# A minibinder against a VRR-NUC domain-containing protein

Target sequence: MKILEKELEQKLVQGVKRLGGWALKFTSPGQDGVPDRIVMMPGKTYFVEMKAPGEKPRPLQQVVIRRMRRLHQKVFTVDSEEELAKLLQYMLDDQCKIDRRAML

Starting binder, 91 residues: EIIRINKSEATADSIVRRAREVMGPSKSRLAERLARRAGREAIETIEEMRDKGFEVESIYLGRRRDAISIVIFFRSKNSEVPVAIMRVIND

The two are predicted to dock like this:
Amino acid sequence: MKILEKELEQKLVQGVKRLGGWALKFTSPGQDGVPDRIVMMPGKTYFVEMKAPGEKPRPLQQVVIRRMRRLHQKVFTVDSEEELAKLLQYMLDDQCKIDRRAML
Amino acid sequence: EIIRINKSEATADSIVRRAREVMGPSKSRLAERLARRAGREAIETIEEMRDKGFEVESIYLGRRRDAISIVIFFRSKNSEVPVAIMRVIND
Repeated sequence: MKILEKELEQKLVQGVKRLGGWALKFTSPGQDGVPDRIVMMPGKTYFVEMKAPGEKPRPLQQVVIRRMRRLHQKVFTVDSEEELAKLLQYMLDDQCKIDRRAML
Repeated sequence: EIIRINKSEATADSIVRRAREVMGPSKSRLAERLARRAGREAIETIEEMRDKGFEVESIYLGRRRDAISIVIFFRSKNSEVPVAIMRVIND
């Protein structure tokens, strides 16, 4: 059974909240194609593009995402619960690394 | 790599078995300790959330070097708002 994009968004928001972060809708007046969400974790920021299962970013979104990645920003596309689970695990791992550095 | 466990197989024995698979073919003491802890912590989380009115929907297990990561998605009978609980099991 396919997961709805709205359900994936809700899982992202709640999962990020559980990790101590904040997931907000992201818009940029004057620039179409930015990712759907900005995710702020302690000491780190991620951008997340949510898609329905099997959908890919539109051409403009791909250009914007590529540009953001060239600027070393963390940008993810999530089109499944499995990809969301991988992202949440990635953010948790990042937090463990940051906590270790803050203790130095 | 990540392993999905359906809610119909969300038992301690099944989770430990799948956690062993995530750690790989080696039967090291570390892999066994981590797999057993993963099963215990997942079931404790599932039971705690059930007491709060949430039912397990799916469990995802991943390996990162000498650690097991766990993501559990829950759903409430009375709400469409899902919940995700994350754990890292390391030595």

The site was a helical surface of the VRR-NUC domain-containing protein, running from Glu7 to Leu19 and from Glu81 to Cys96. It mixed nonpolar residues (Leu84, Ala85, Leu88, Leu92) with charged and polar ones (Lys11, Arg18, Glu81, Gln89), and the binder laid four strands against it. All structures and binding effects described here were inferred by computation, not observed.

At each step, a script made replacements in the incumbent, the best binder so far, and the variant was compared with it.

## Contacts with the target's Gln89, Arg18 and Glu81

Step 1, Ser69Gly/Ile85Thr, scored above the starting design. Ser69, on strand 3, had packed against the target's Gln89 and hydrogen-bonded to it. Glycine only grazed that residue, while the binder's Arg64 gained packing against it. On strand 4, threonine kept isoleucine's contact with the target's Arg18, and its hydroxyl may have suited that charged neighbor better. Neither replacement could be credited alone, and both were carried forward.

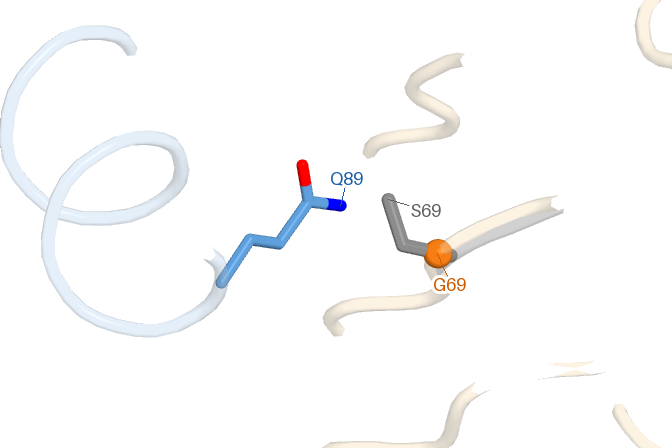
Ser69Gly beside the target's Gln89, with the old side chain in gray, the new one in orange and target residues in blue. Here and below, any dashes link polar atoms that lie close in one sampled model; the text follows the consensus of the predictions, so the two can differ.

In step 2, Arg4Thr/Ser58Asn/Val81Thr scored below the incumbent. On strand 1, Arg4's salt bridge with the target's Glu81 gave way to a hydrogen bond from threonine to Glu82. Asn58 kept the hydrogen bond to the target's Glu81, and Thr81 still packed on the target's Gln14. Giving up a charge pair may have been the cost, although the binder's Phe73 and Thr85 also lost their packing on the target's Ala85 and Arg18, respectively.

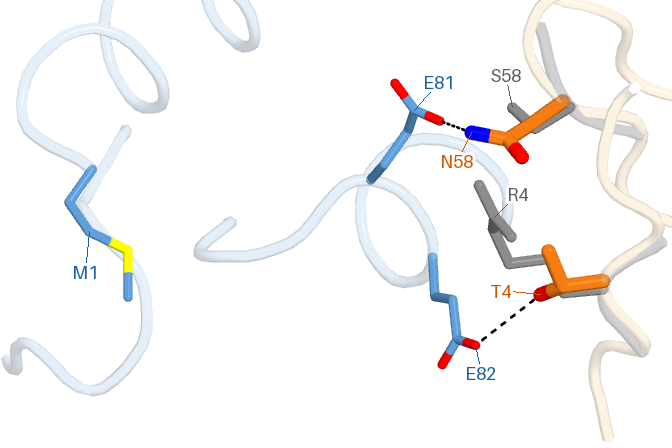
Arg4Thr/Ser58Asn with the target's Met1, Glu81 and Glu82.

## Strand 3 and its surroundings

Phe73Ile/Glu80Gln, step 3, scored far below the incumbent, and no reliable binding arrangement was predicted. The Phe73 ring had lain against the target's Leu84, Ala85 and Leu88 and alongside Lys11 and Glu81, whereas the binder's Glu80 had only brushed the target's Gln10. The ring was therefore the likelier loss, since isoleucine is hydrophobic but lacks its reach and flat face.

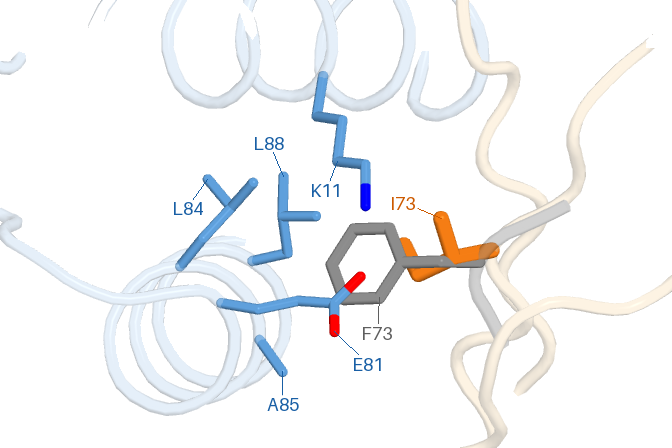
Phe73Ile among the target's Lys11, Glu81, Leu84, Ala85 and Leu88.

Step 4 paired Phe73Val/Arg75Ala and scored far below the incumbent, again without a dependable model of the complex. Valine offered still less surface in place of the ring. Alanine removed Arg75's salt bridge with the target's Glu7, along with a positive charge close to the target's Lys11. The two effects could not be separated.

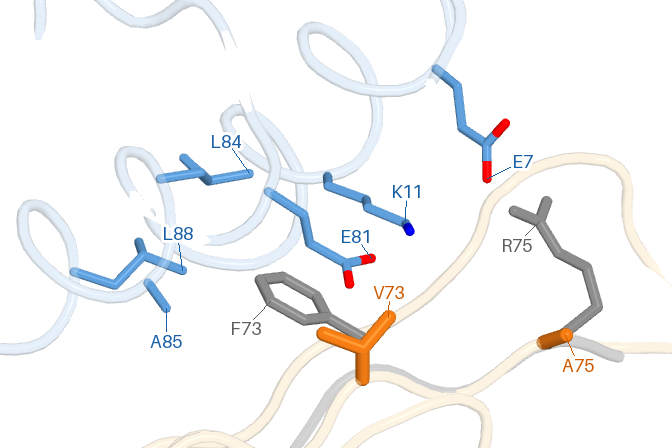
Phe73Val/Arg75Ala laid onto the earlier design's pose, with the target's Glu7, Lys11, Glu81, Leu84, Ala85 and Leu88.

Lys27Arg, in step 5, scored about level with the incumbent and was not kept. It preserved the charge at a loop position where neither side chain had lasting contact with the target.

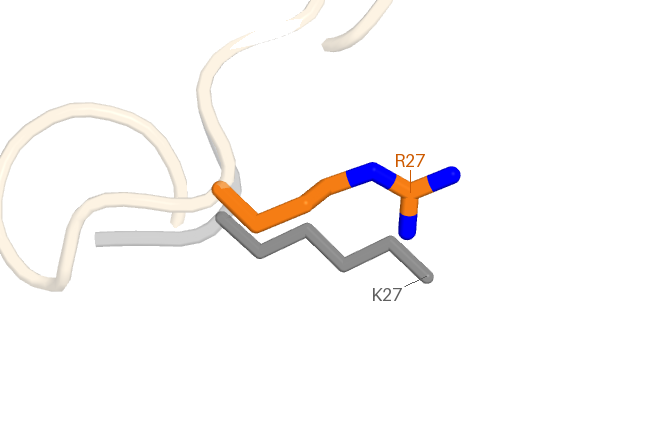
Lys27Arg, with no target residue near enough to draw.

With Arg64Gln/Phe73Glu, step 6 scored far below the incumbent, and the binder's placement became uncertain. Arg64, on strand 2, had been packing against the target's Gln89. Glutamate at binder position 73 would have put a negative charge against the target's leucines and near its Glu81, a plausible reason for the drop.

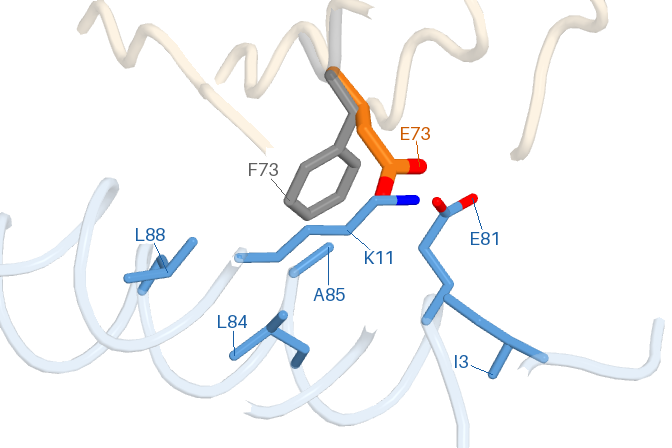
Phe73Glu laid onto the earlier design's pose, with target residues including Lys11, Glu81, Leu84 and Leu88.

## Strand 4, strand 2 and position 75

Step 7, Pro82Gly/Val83His/Thr85Tyr, scored below the incumbent. Pro82 had packed on the target's Gln10 and Lys11, but glycine only skimmed Gln10 and Gln14. Position 83 traded a faint contact with the target's Arg18 for an equally faint one with Gln14, and tyrosine, despite its size, did not retain Thr85's packing on Arg18. The binder's Arg64 also left the target's Gln89. Thinner packing along strand 4 probably contributed.

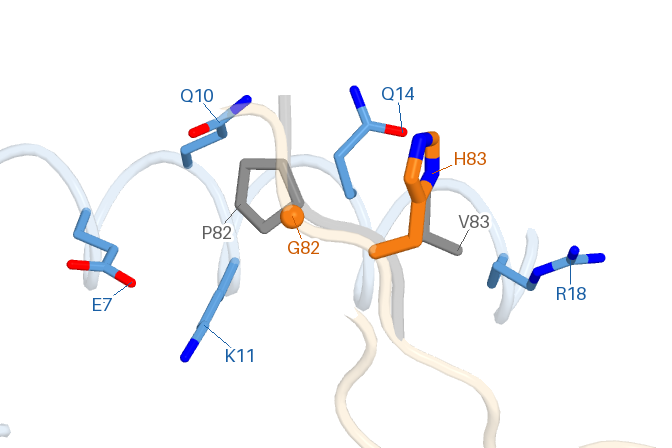
Pro82Gly/Val83His near the target's Glu7, Gln10, Lys11, Gln14 and Arg18.

In step 8, Leu61Asn/Arg75Leu scored far below the incumbent and yielded no trustworthy complex. Leucine at position 75 could not form arginine's salt bridge with the target's Glu7. The binder's Leu61 had made no persistent target contact, so any harm from asparagine there may have come through the fold of strand 2.

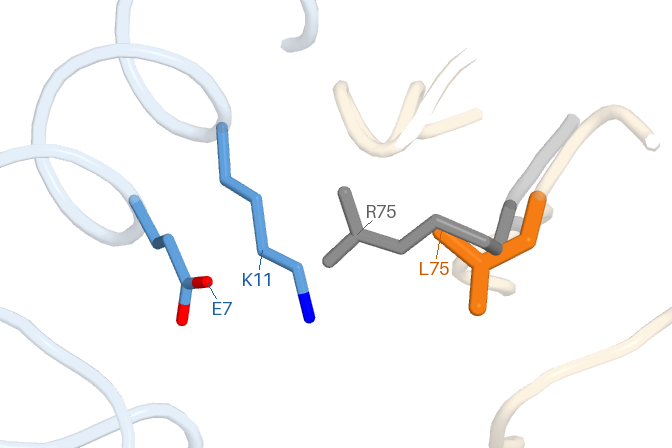
Arg75Leu beside the target's Glu7 and Lys11.

Tyr60Asn/Arg64Ser/Pro82Tyr scored far below the incumbent in step 9, with the binder modelled in a different orientation. Tyr60 had hydrogen-bonded to the target's Glu81 and packed on Glu81, Glu82 and Ala85, while the smaller asparagine bonded to and packed on Gln89. Position 64 went from packing on the target's Gln89 to a hydrogen bond with Asp99. Tyr82 only grazed the target's Lys11 and Glu81, in place of proline's packing on Gln10 and Lys11. The new hydrogen bonds apparently did not make up for the lost packing.

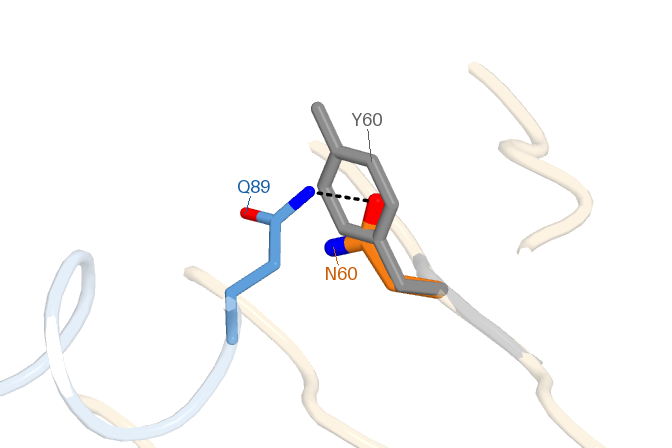
Tyr60Asn and the target's Gln89, with the old binder laid onto the new pose.

Step 10, Arg75Lys/Met86Tyr, scored far below the incumbent, with no convincing placement on the target. Lysine kept the charge that had paired with the target's Glu7, though with shorter reach. The flexible Met86 had fitted against the target's Gly15, Arg18, Leu19 and Leu88, where a rigid, bulky ring may not have had room. Either replacement could have been responsible.

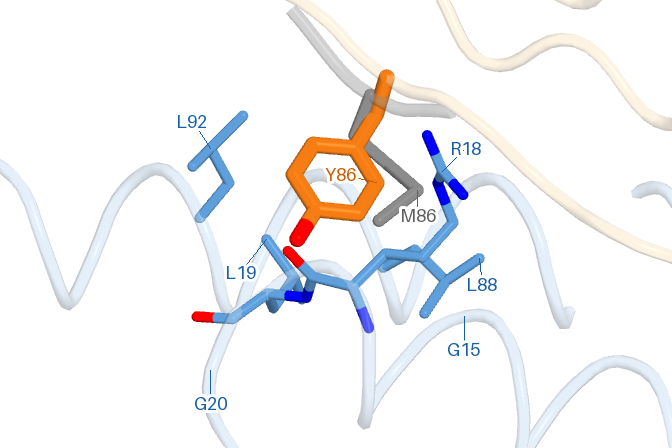
Met86Tyr among the target's Gly15, Arg18, Leu19, Leu88 and Leu92.

## Strand 3 and helix 2

Val71Thr alone made up step 11, and it scored above the incumbent. Valine had packed on the target's Ala85 and Gln89. Threonine, similar in shape, kept the Ala85 packing and added hydrogen bonds to the Ala85 backbone and to Gln89, which suggested that a hydroxyl suited this partly polar spot. The binder's Tyr60 also gained a backbone hydrogen bond with the target's Gln89, and Arg64 gained packing on the target's Tyr90. This variant became the incumbent.

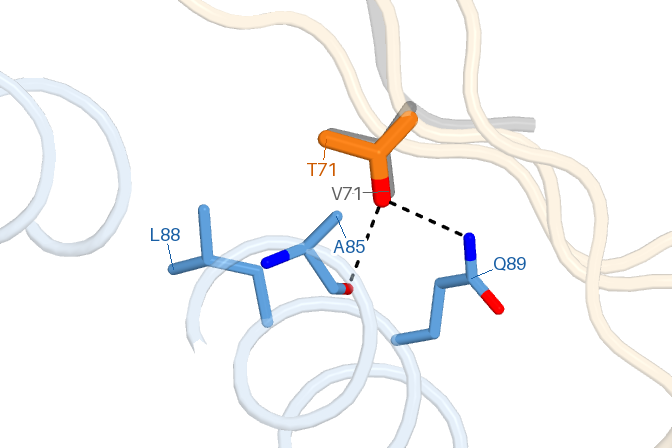
Val71Thr with the target's Ala85, Leu88 and Gln89.

Step 12, Phe73Asp, scored far below the new incumbent and left the complex poorly defined. As a lone replacement, it showed that a change at this position was enough to undo the predicted binding. Aspartate lacked the ring's broad contact with the target's Leu84, Ala85 and Leu88, and it brought a charge besides. Since isoleucine, valine and glutamate had accompanied similar drops, loss of the large aromatic surface was the simplest shared explanation.

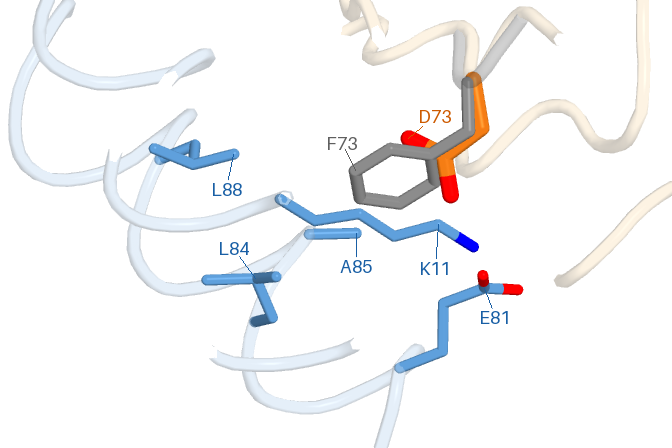
Phe73Asp laid onto the earlier design's pose, with the target's Lys11, Glu81, Leu84, Ala85 and Leu88.

Asp51Lys scored roughly even with the incumbent in step 13 and was set aside. The charge reversal lay on the binder's helix 2, with no regular target contact before or after.

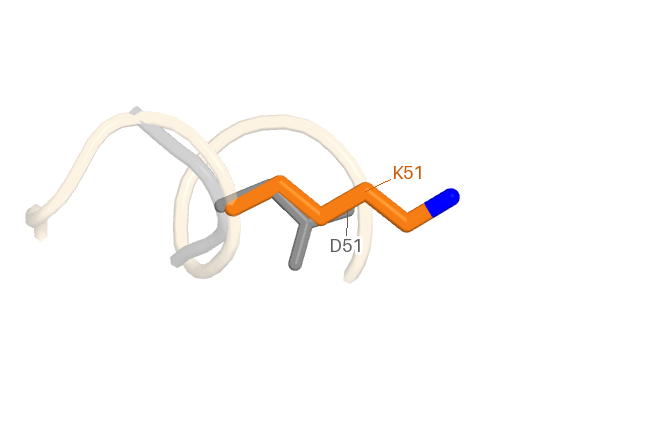
Asp51Lys, with no target residue within drawing range.

In step 14, Arg75Leu on its own scored below the incumbent. The salt bridge with the target's Glu7 disappeared, and leucine found no stable partner. The binder's Arg4 also lost its salt bridge with the target's Glu81, although Thr71 gained packing on the target's Gln89. Arginine thus seemed useful here. The drop was milder than in step 8, which had also included Leu61Asn and had lacked Thr71.

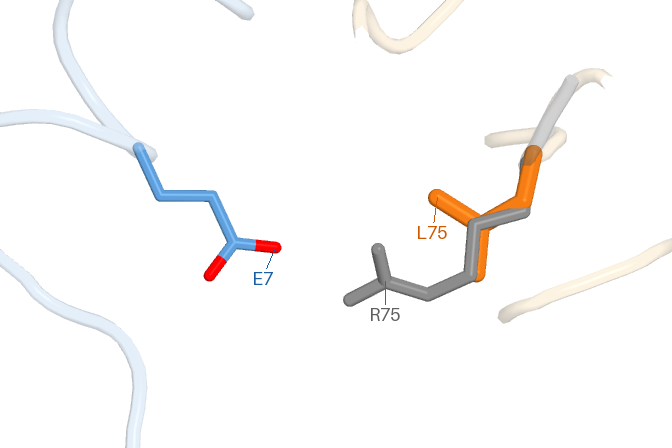
Arg75Leu and the target's Glu7.

Step 15, Ile43Met, scored much the same as the incumbent, which stayed in place. One hydrophobic residue replaced another on helix 2, and neither engaged the target consistently.

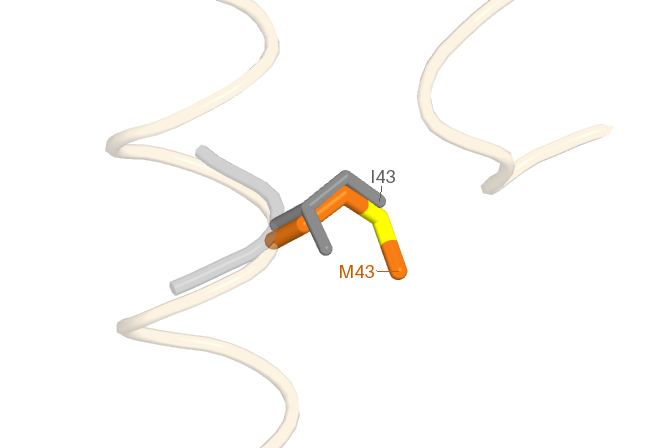
Ile43Met, with no target residue close enough to show.

## The strands facing the target's Lys11 and Arg18

Ile70Lys/Thr85Ser, step 16, scored far below the incumbent. Serine lacked threonine's methyl group and lost the packing on the target's Arg18. Position 70 only brushed the target's Gln89 with either side chain, so the contacts hardly explained the size of the drop. Lysine may have disturbed the binder's own packing around strand 3.

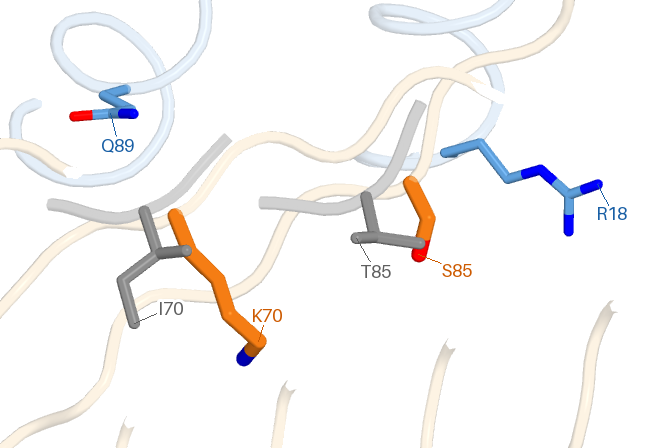
Ile70Lys/Thr85Ser with the target's Arg18 and Gln89.

In step 17, Glu57Met/Pro82Val/Ala84Leu scored above the incumbent. Glu57, on strand 2, had formed a salt bridge with the target's Lys11 but also sat near the like charges of Glu7 and Glu81. Methionine made no sustained contact, removing both attraction and repulsion. Val82 gave up proline's packing on the target's Gln10 and Lys11 and only grazed Arg18, while Leu84 packed on Arg18, which alanine had scarcely reached.

The binder also shifted. Its Val81 moved from the target's Gln14 to Gln10, and Val83 gained packing on the target's Lys11 and Gly15. Thr71 lost its bond to the target's Ala85 backbone, and Phe73 lost contact with the target's Leu88. Charge relief and a repacked strand 4 were both plausible contributors, and all three replacements were kept.

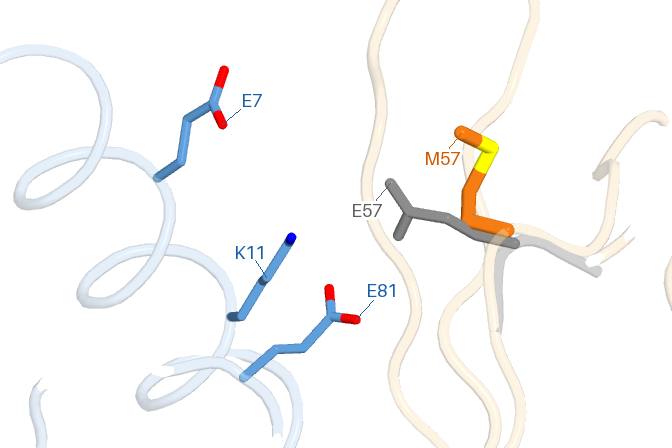
Glu57Met near the target's Glu7, Lys11 and Glu81.

## The resulting interface

The best design overall combined Glu57Met/Ser69Gly/Val71Thr/Pro82Val/Ala84Leu/Ile85Thr. It scored far above the starting design, and its interface was predicted with confidence.

Final sequence: EIIRINKSEATADSIVRRAREVMGPSKSRLAERLARRAGREAIETIEEMRDKGFEVMSIYLGRRRDAIGITIFFRSKNSEVVVLTMRVIND

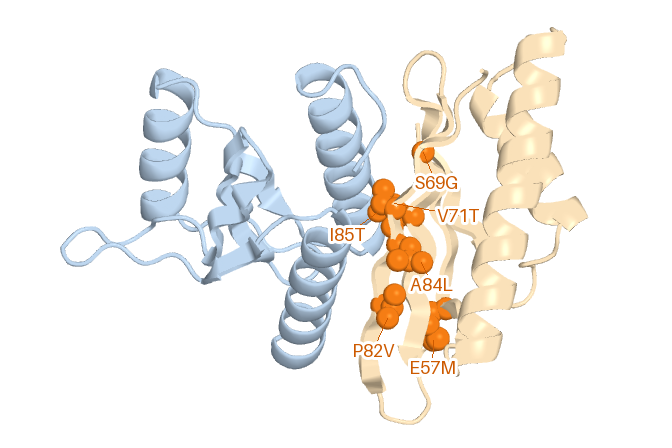
The whole final complex, with the target in pale blue, the binder in pale orange and side chains that differ from the start as orange spheres.

The predictions favored a large aromatic side chain at binder position 73, against the target's Lys11, Glu81 and Leu84, and a small hydroxyl-bearing one at 71, packing on Ala85 and bonding to Gln89. The best design also retained Tyr60 and Ser58, both hydrogen-bonded to the target's Glu81, and Ile2 against the target's Glu82, Ala85 and Lys86.

Along strand 4, the favored arrangement placed Val81, Val83 and Leu84 against the target's Gln10-to-Arg18 stretch, with Thr85 now on the target's Leu88, Gln89 and Leu92. The binder's Arg64 and Arg87 paired with the target's Asp93. Arginine was preferred to leucine at binder position 75, though that comparison preceded the shift, after which its salt bridge with the target's Glu7 was absent.

Above all, the predictions argued against a smaller or acidic residue at binder position 73. With less certainty, because these replacements came in groups, they also disfavored shrinking Tyr60, putting polar residues at 61 or 70, placing a ring at 86, and keeping an acid at 57 near the target's Glu7 and Glu81.